The binder, a nanobody, covered a patch of helix and loops on a glutaredoxin from Gammaproteobacteria, where hydrophobic side chains lay between an acidic loop and several basic residues.

Target sequence: MRYKKKKFLKNQAMNKFIIYSKNRCSYCVAAKSLLENKNIEFEEKMIDESPNDFNEMKEKAPNMRTLPVILDGDELIGGYHELINYLDE

Starting nanobody: QLQLVESGGGLVQPGGSLRLSCEASGSFTSNAWMAWYRQAPGKQRELVAWIPSVERIWYADSVKGRFTISRDNAKNTVYLQMNSLRPEDTAIYYCAAVDFGAEPFTEHWGKGTPVTVSS

Numbering is sequential along each chain and follows no antibody scheme. All structures and binding outcomes were computed, and none was measured experimentally.

At the start, target Phe54 was surrounded by binder Trp33 from CDR1 and Val98, Phe100, Phe105 and Glu107 from CDR3, while target Pro51 met binder Trp33, Leu47 and Trp50. Binder Tyr37 hydrogen-bonded to target Asn55, and binder Glu107 formed a salt bridge with target Lys58. Each step modified the incumbent, the best design up to that point, and was compared with it.

## Step 1: P104Y

The predicted binding call for P104Y was a gain. In CDR3, proline had rested against target Arg65, whereas tyrosine lay against Thr66. Backbone hydrogen bonding to target Lys22 passed from binder Phe100 to Gly101 and Ala102, and binder Glu103 reached target Tyr27, suggesting that removing the rigid proline let the loop resettle. The replacement was kept.

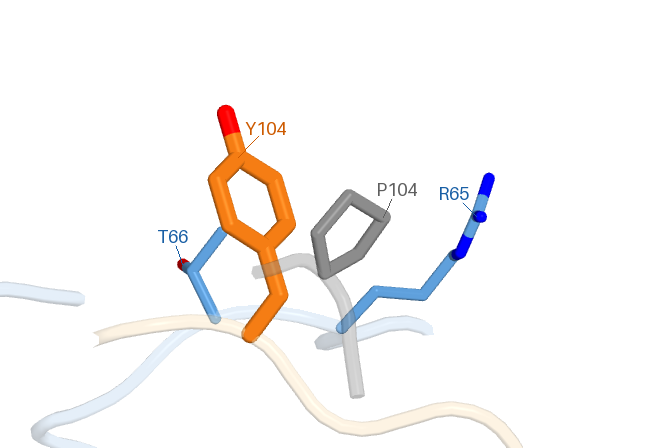
P104Y beside target Arg65 and Thr66, with the old side chain gray, the new one orange and target residues blue. Throughout, dashed lines are the polar contacts of just the one model drawn; the text counts only contacts that most of the models share.

## Step 2: F105L

The F105L variant was computed to bind far less strongly than the incumbent. The CDR3 phenylalanine had contacted target Phe54, Met57, Lys58, Met64, Arg65 and Leu67. Leucine retained only the Leu67 contact and the backbone hydrogen bond to Arg65, and was probably too small for this largely hydrophobic pocket.

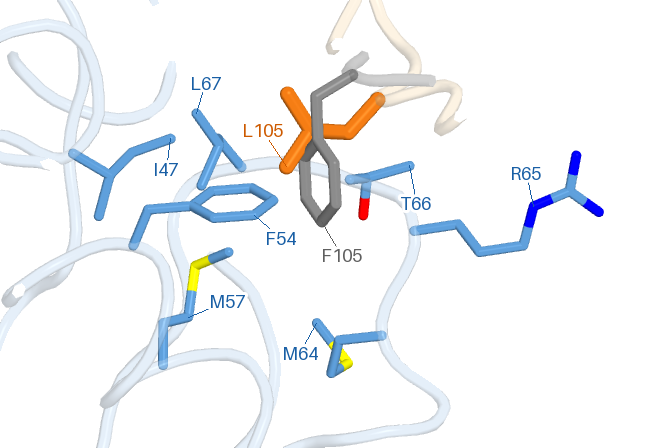
F105L among target Phe54, Met57, Met64, Arg65 and Leu67.

## Step 3: P52L

When the binder took on P52L, its modelled engagement with the target was enhanced. The CDR2 proline had made no persistent contact, and leucine only grazed target Asp48. Farther away, binder Glu103 gained hydrogen bonds to the backbone of target Ser26 and Tyr27, so the benefit may have been indirect. Leu52 joined Tyr104 in the incumbent.

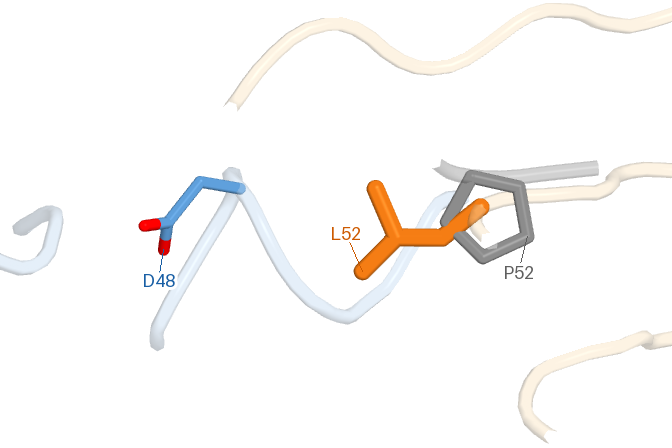
P52L near target Asp48.

## Step 4: F105L

Under F105L, now tested alongside binder Leu52, predicted affinity went down sharply. Leucine touched target Phe54 and Leu67 but missed Met57, Lys58 and Met64, and the new hydrogen bonds from binder Glu103 disappeared. Hydrophobicity alone apparently could not substitute for the broad ring.

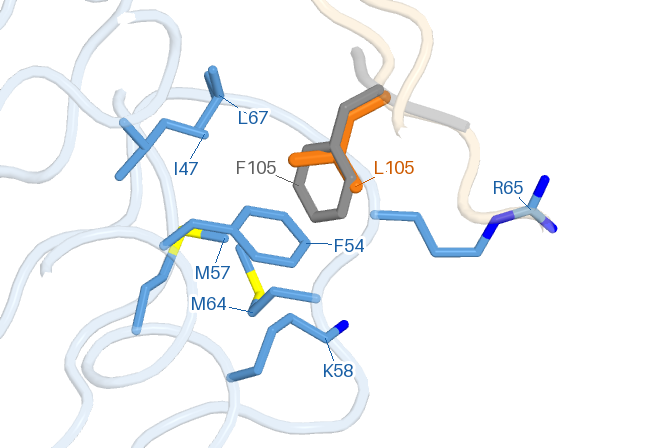
F105L with target Phe54, Met57, Lys58, Met64 and Leu67.

## Step 5: R56G

In the R56G variant, computed recognition of the target was poorer than in the incumbent. The CDR2 arginine had only brushed target Glu49, and glycine made no lasting contact. Losing a positive charge near the acidic loop, or making the backbone more flexible, may have been responsible.

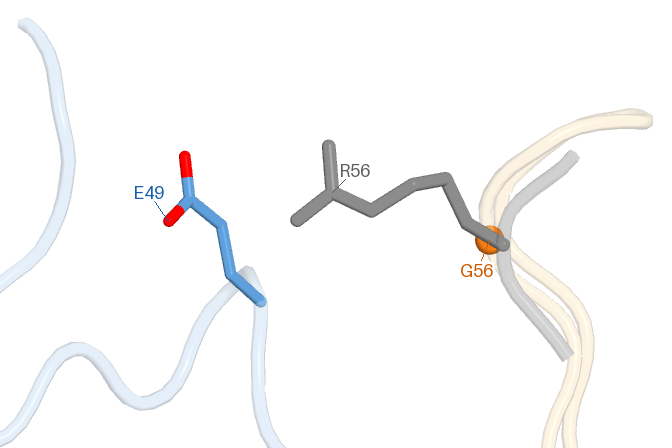
R56G near target Glu49.

## Step 6: F105Y

The predicted binding call for F105Y was essentially no change. Tyrosine preserved most of the ring's contacts and added hydrogen bonds to target Lys58 and the Met64 backbone, while binder Tyr104 left target Thr66. The new bonds may only have repaid the cost of burying a hydroxyl group. The incumbent kept Phe105.

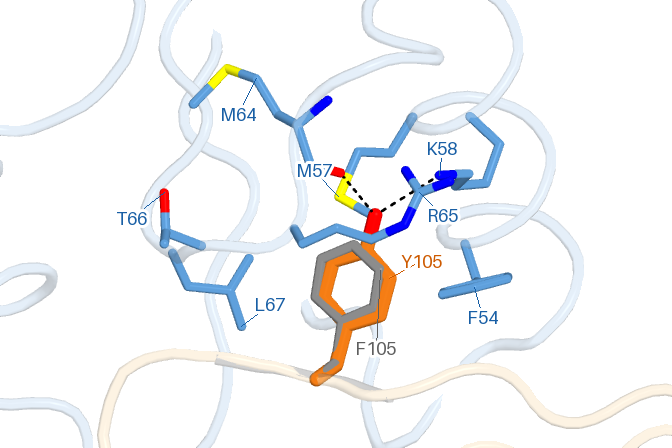
F105Y among target Phe54, Met57, Lys58 and Met64.

## Step 7: F100K

The F100K variant was predicted to bind much more weakly than the incumbent. This CDR3 ring had lain against target Lys22, Ile47 and Asp48, whereas lysine merely skimmed Lys22 and Asp48. Binder Tyr37 and Tyr104 also lost packing. The site seemed to need nonpolar bulk, and target Lys22 may have repelled the added charge.

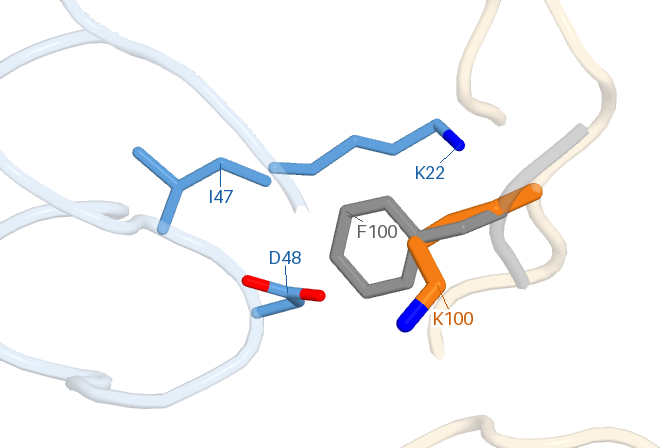
F100K beside target Lys22, Ile47 and Asp48.

## Step 8: R56K+Y104F

With R56K+Y104F, the binder's expected engagement was roughly preserved. Binder Lys56 formed a salt bridge with target Glu49, which arginine had scarcely reached, and binder Phe104 met target Thr66 as tyrosine had. The hydroxyl therefore looked dispensable, although opposing effects could have cancelled. Neither replacement was kept.

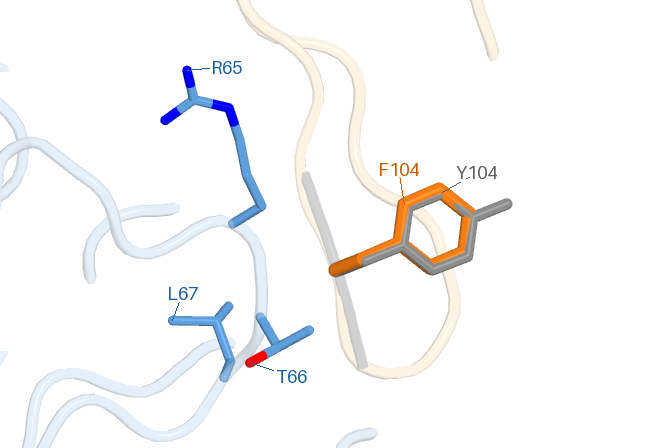
Y104F beside target Arg65, Thr66 and Leu67.

## Step 9: V98N

Under V98N, modelled affinity fell steeply. Both side chains touched target Phe54 from the base of CDR3, and the only loss was the hydrogen bond from binder Glu103 to target Tyr27. The contacts thus explained little, though placing a polar amide against a hydrophobic ring was plausibly costly.

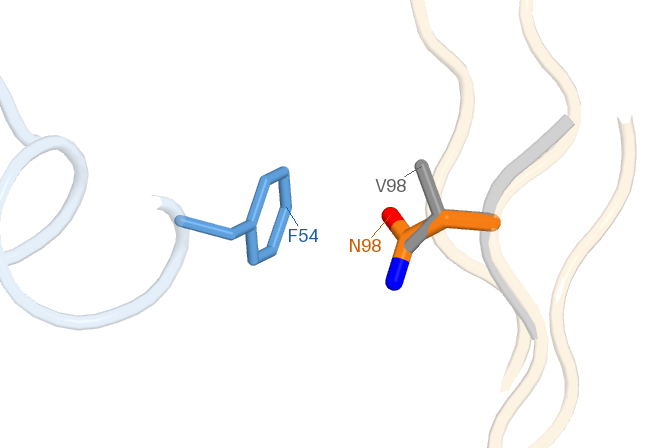
V98N against target Phe54.

## Step 10: W50Q

In the W50Q variant, predicted recognition was far poorer than in the incumbent. The CDR2 tryptophan had spanned target Glu49 and Pro51, but glutamine reached only Pro51. Binder Leu47 shifted from target Pro51 to Asn55, and binder Trp33 and Tyr37 each lost some packing. The large indole probably supported its neighbours as well as covering the target.

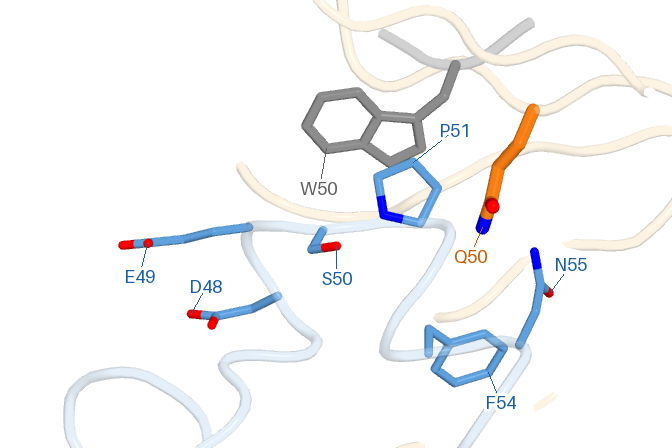
W50Q near target Asp48, Glu49, Pro51 and Asn55.

## Step 11: E103I

The computed binding call for E103I was a loss. Isoleucine kept this CDR3 position's contact with target Tyr27 and its main-chain bond to Leu67, but gave up the Cys25 contact and the hydrogen bonds to the Ser26 and Tyr27 backbone. A branched, nonpolar side chain may have suited this polar edge less well than a flexible, charged one.

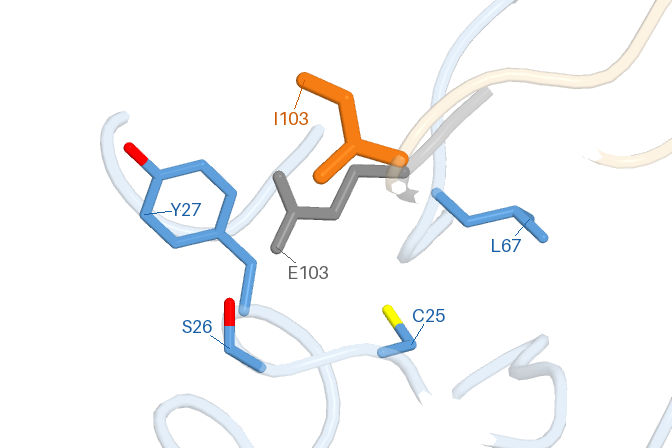
E103I beside target Cys25, Ser26, Tyr27 and Leu67.

## Step 12: V98Y+F105L

The V98Y+F105L variant was expected to bind far less strongly than the incumbent. Binder Tyr98 touched target Phe54 as valine had, but binder Leu105 abandoned most of the pocket, and binder Trp33 lost its hydrogen bond to target Ile47. Because F105L alone had been very damaging, the effect of V98Y could not be judged.

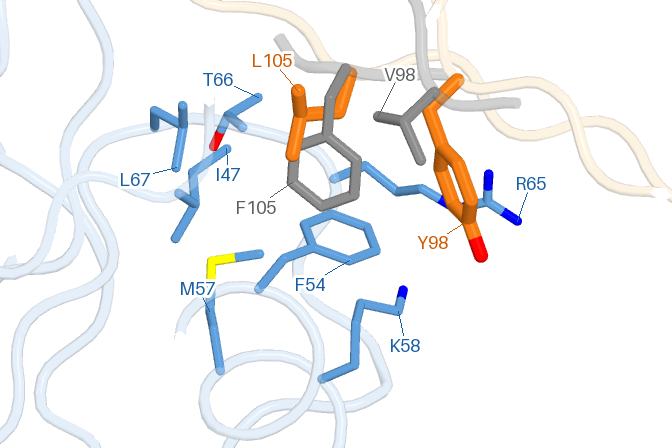
V98Y+F105L with target Ile47, Phe54, Met57 and Leu67.

## Step 13: F105K

When the binder took on F105K, its predicted engagement was severely impaired. Lysine touched target Met57 and hydrogen-bonded to the Met64 backbone, but lost the ring's contacts with Phe54 and Leu67. Its charge also lay close to target Lys58, so repulsion probably compounded the poor fit.

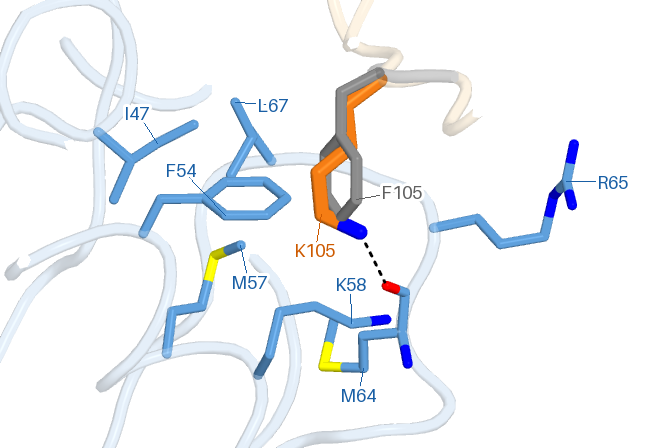
F105K among target Phe54, Met57, Lys58 and Met64.

## Step 14: G101Y

Under G101Y, computed affinity held about steady. The CDR3 glycine's backbone had hydrogen-bonded to target Lys22, whereas tyrosine found no stable partner. Binder Glu103 also lost its bonds to target Ser26 and Tyr27. These losses did not explain the neutral result, and the incumbent kept Gly101.

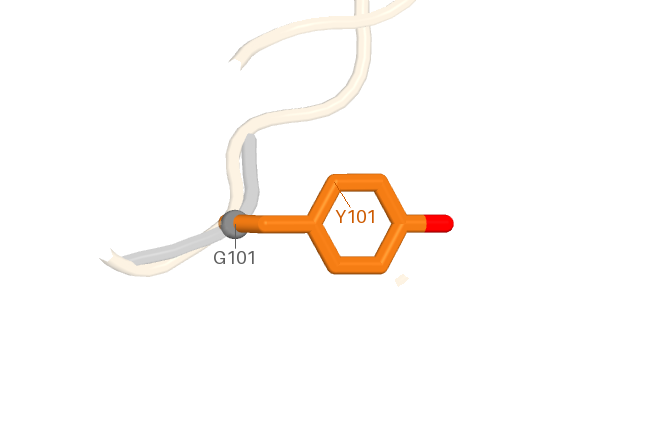
G101Y, with no target residue close enough to be drawn.

## Step 15: F105E

In the F105E variant, modelled recognition was far poorer than in the incumbent. The complex could not be placed reliably, so no new contacts could be assigned. Glutamate presumably failed to replace the ring's packing, and its charge would have been costly to bury between target Phe54, Met57 and Leu67.

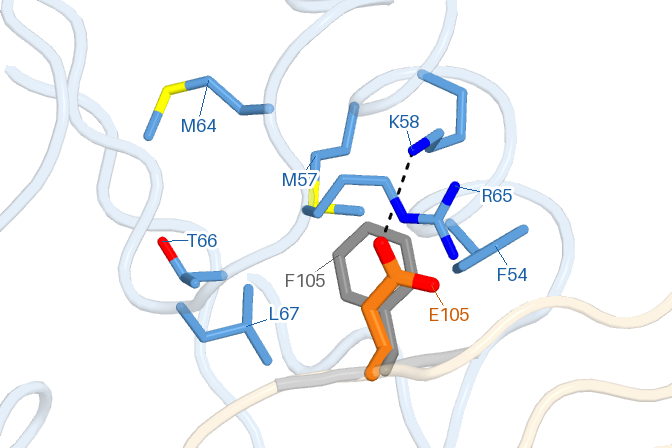
F105E with target Phe54, Met57, Lys58 and Leu67.

## Step 16: A102E

The predicted binding call for A102E was no appreciable change. Glutamate retained this CDR3 position's backbone hydrogen bond to target Lys22 and added a bond to Ser26. Such polar contacts compete with water, which may explain the lack of benefit. The replacement was not kept.

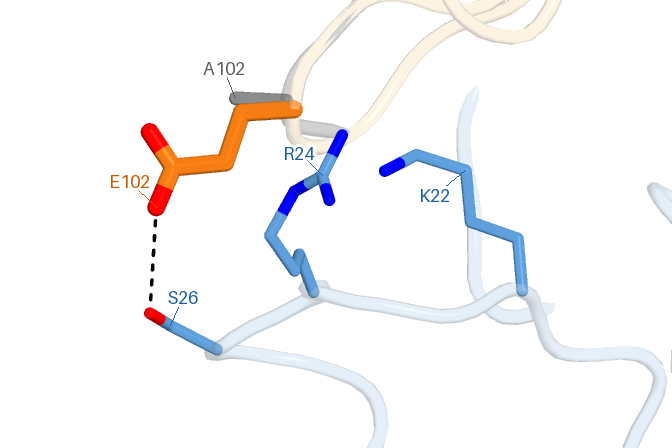
A102E near target Lys22, Arg24 and Ser26.

## Step 17: W50R+W58V

The W50R+W58V variant was computed to bind far more weakly than the incumbent. In CDR2, position 50 left target Glu49 and Pro51 for Phe54, while position 58 added target Pro51 to its Asn52 contact. Framework Tyr37 and Leu47 lost their hold on target Asn55 and Pro51, respectively, consistent with a shifted binder. Step 10 made the loss of binder Trp50 a likely contributor, but neither replacement was tested alone.

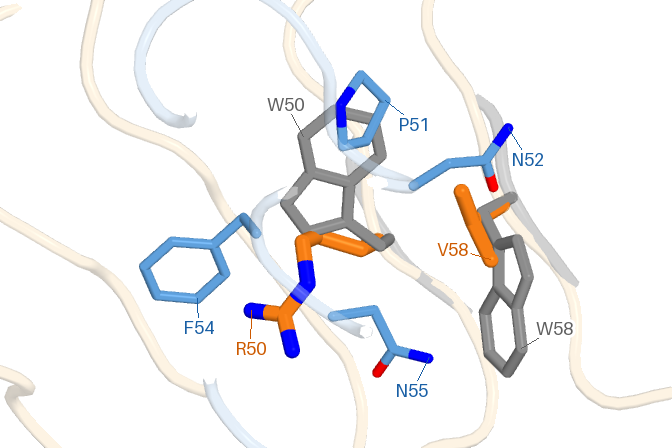
W50R+W58V near target Pro51, Asn52, Phe54 and Asn55, with the old binder laid onto the new pose.

## Step 18: L52K+E103K

With L52K+E103K, the binder's predicted engagement was enhanced. Where leucine had only grazed target Asp48, binder Lys52 formed salt bridges with target Asp48 and Glu49 and hydrogen-bonded to the Asp48 backbone. Binder Asn31 also gained a hydrogen bond to that aspartate. At binder position 103, lysine exchanged contacts with target Cys25, Ser26 and Tyr27 for Thr66, keeping the main-chain bond to Leu67. Charge complementarity at the acidic loop was a plausible explanation, but the separate contributions remained unknown. Both replacements were kept.

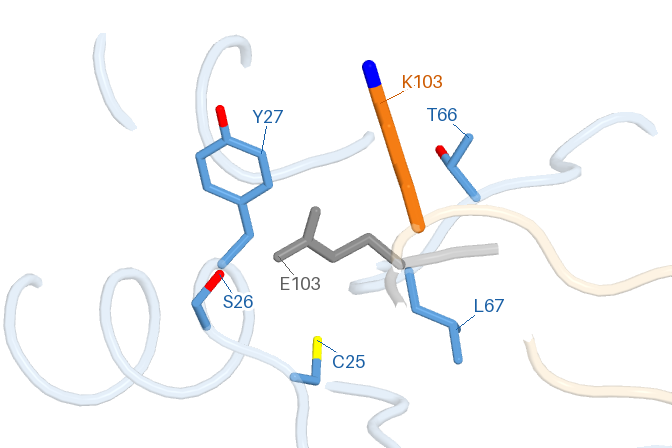
E103K with target Cys25, Ser26, Tyr27, Thr66 and Leu67.

## Final design and target preferences

The best design came from step 18. It carried P52K+E103K+P104Y relative to the start and was predicted to bind far better, with a confidently modelled interface.

Final nanobody: QLQLVESGGGLVQPGGSLRLSCEASGSFTSNAWMAWYRQAPGKQRELVAWIKSVERIWYADSVKGRFTISRDNAKNTVYLQMNSLRPEDTAIYYCAAVDFGAKYFTEHWGKGTPVTVSS

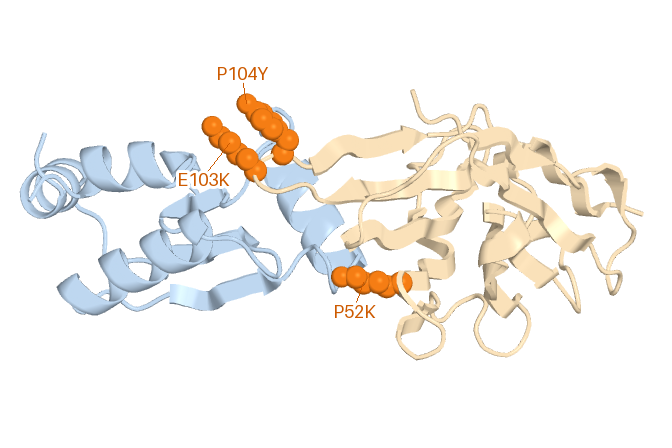
The whole final complex, with the target pale blue, the binder pale orange and side chains that differ from the start as orange spheres.

The predictions favored a hydrophobic, largely aromatic core. Binder position 105 needed phenylalanine or tyrosine in the pocket lined by target Phe54, Met57 and Leu67. Also preferred were binder Phe100 against target Ile47, binder Trp50 over target Glu49 and Pro51, and the small, nonpolar binder Val98 beside target Phe54. Binder Trp33, Tyr37, Leu47 and Glu107 made contacts in both the starting and final complexes but were never varied.

Around that core, the models favored positive charge facing target Asp48 and Glu49, supplied by arginine or lysine at binder position 56 and by Lys52, which was tested only together with Lys103. An aromatic residue was preferred to proline at binder position 104, while positions 101 and 102 tolerated the replacements tried without benefit. The predictions argued against leucine or charged residues at 105, polar replacements at 50, 98 and 100, glycine at 56 and isoleucine at 103, and against assuming that an extra hydrogen bond would strengthen binding.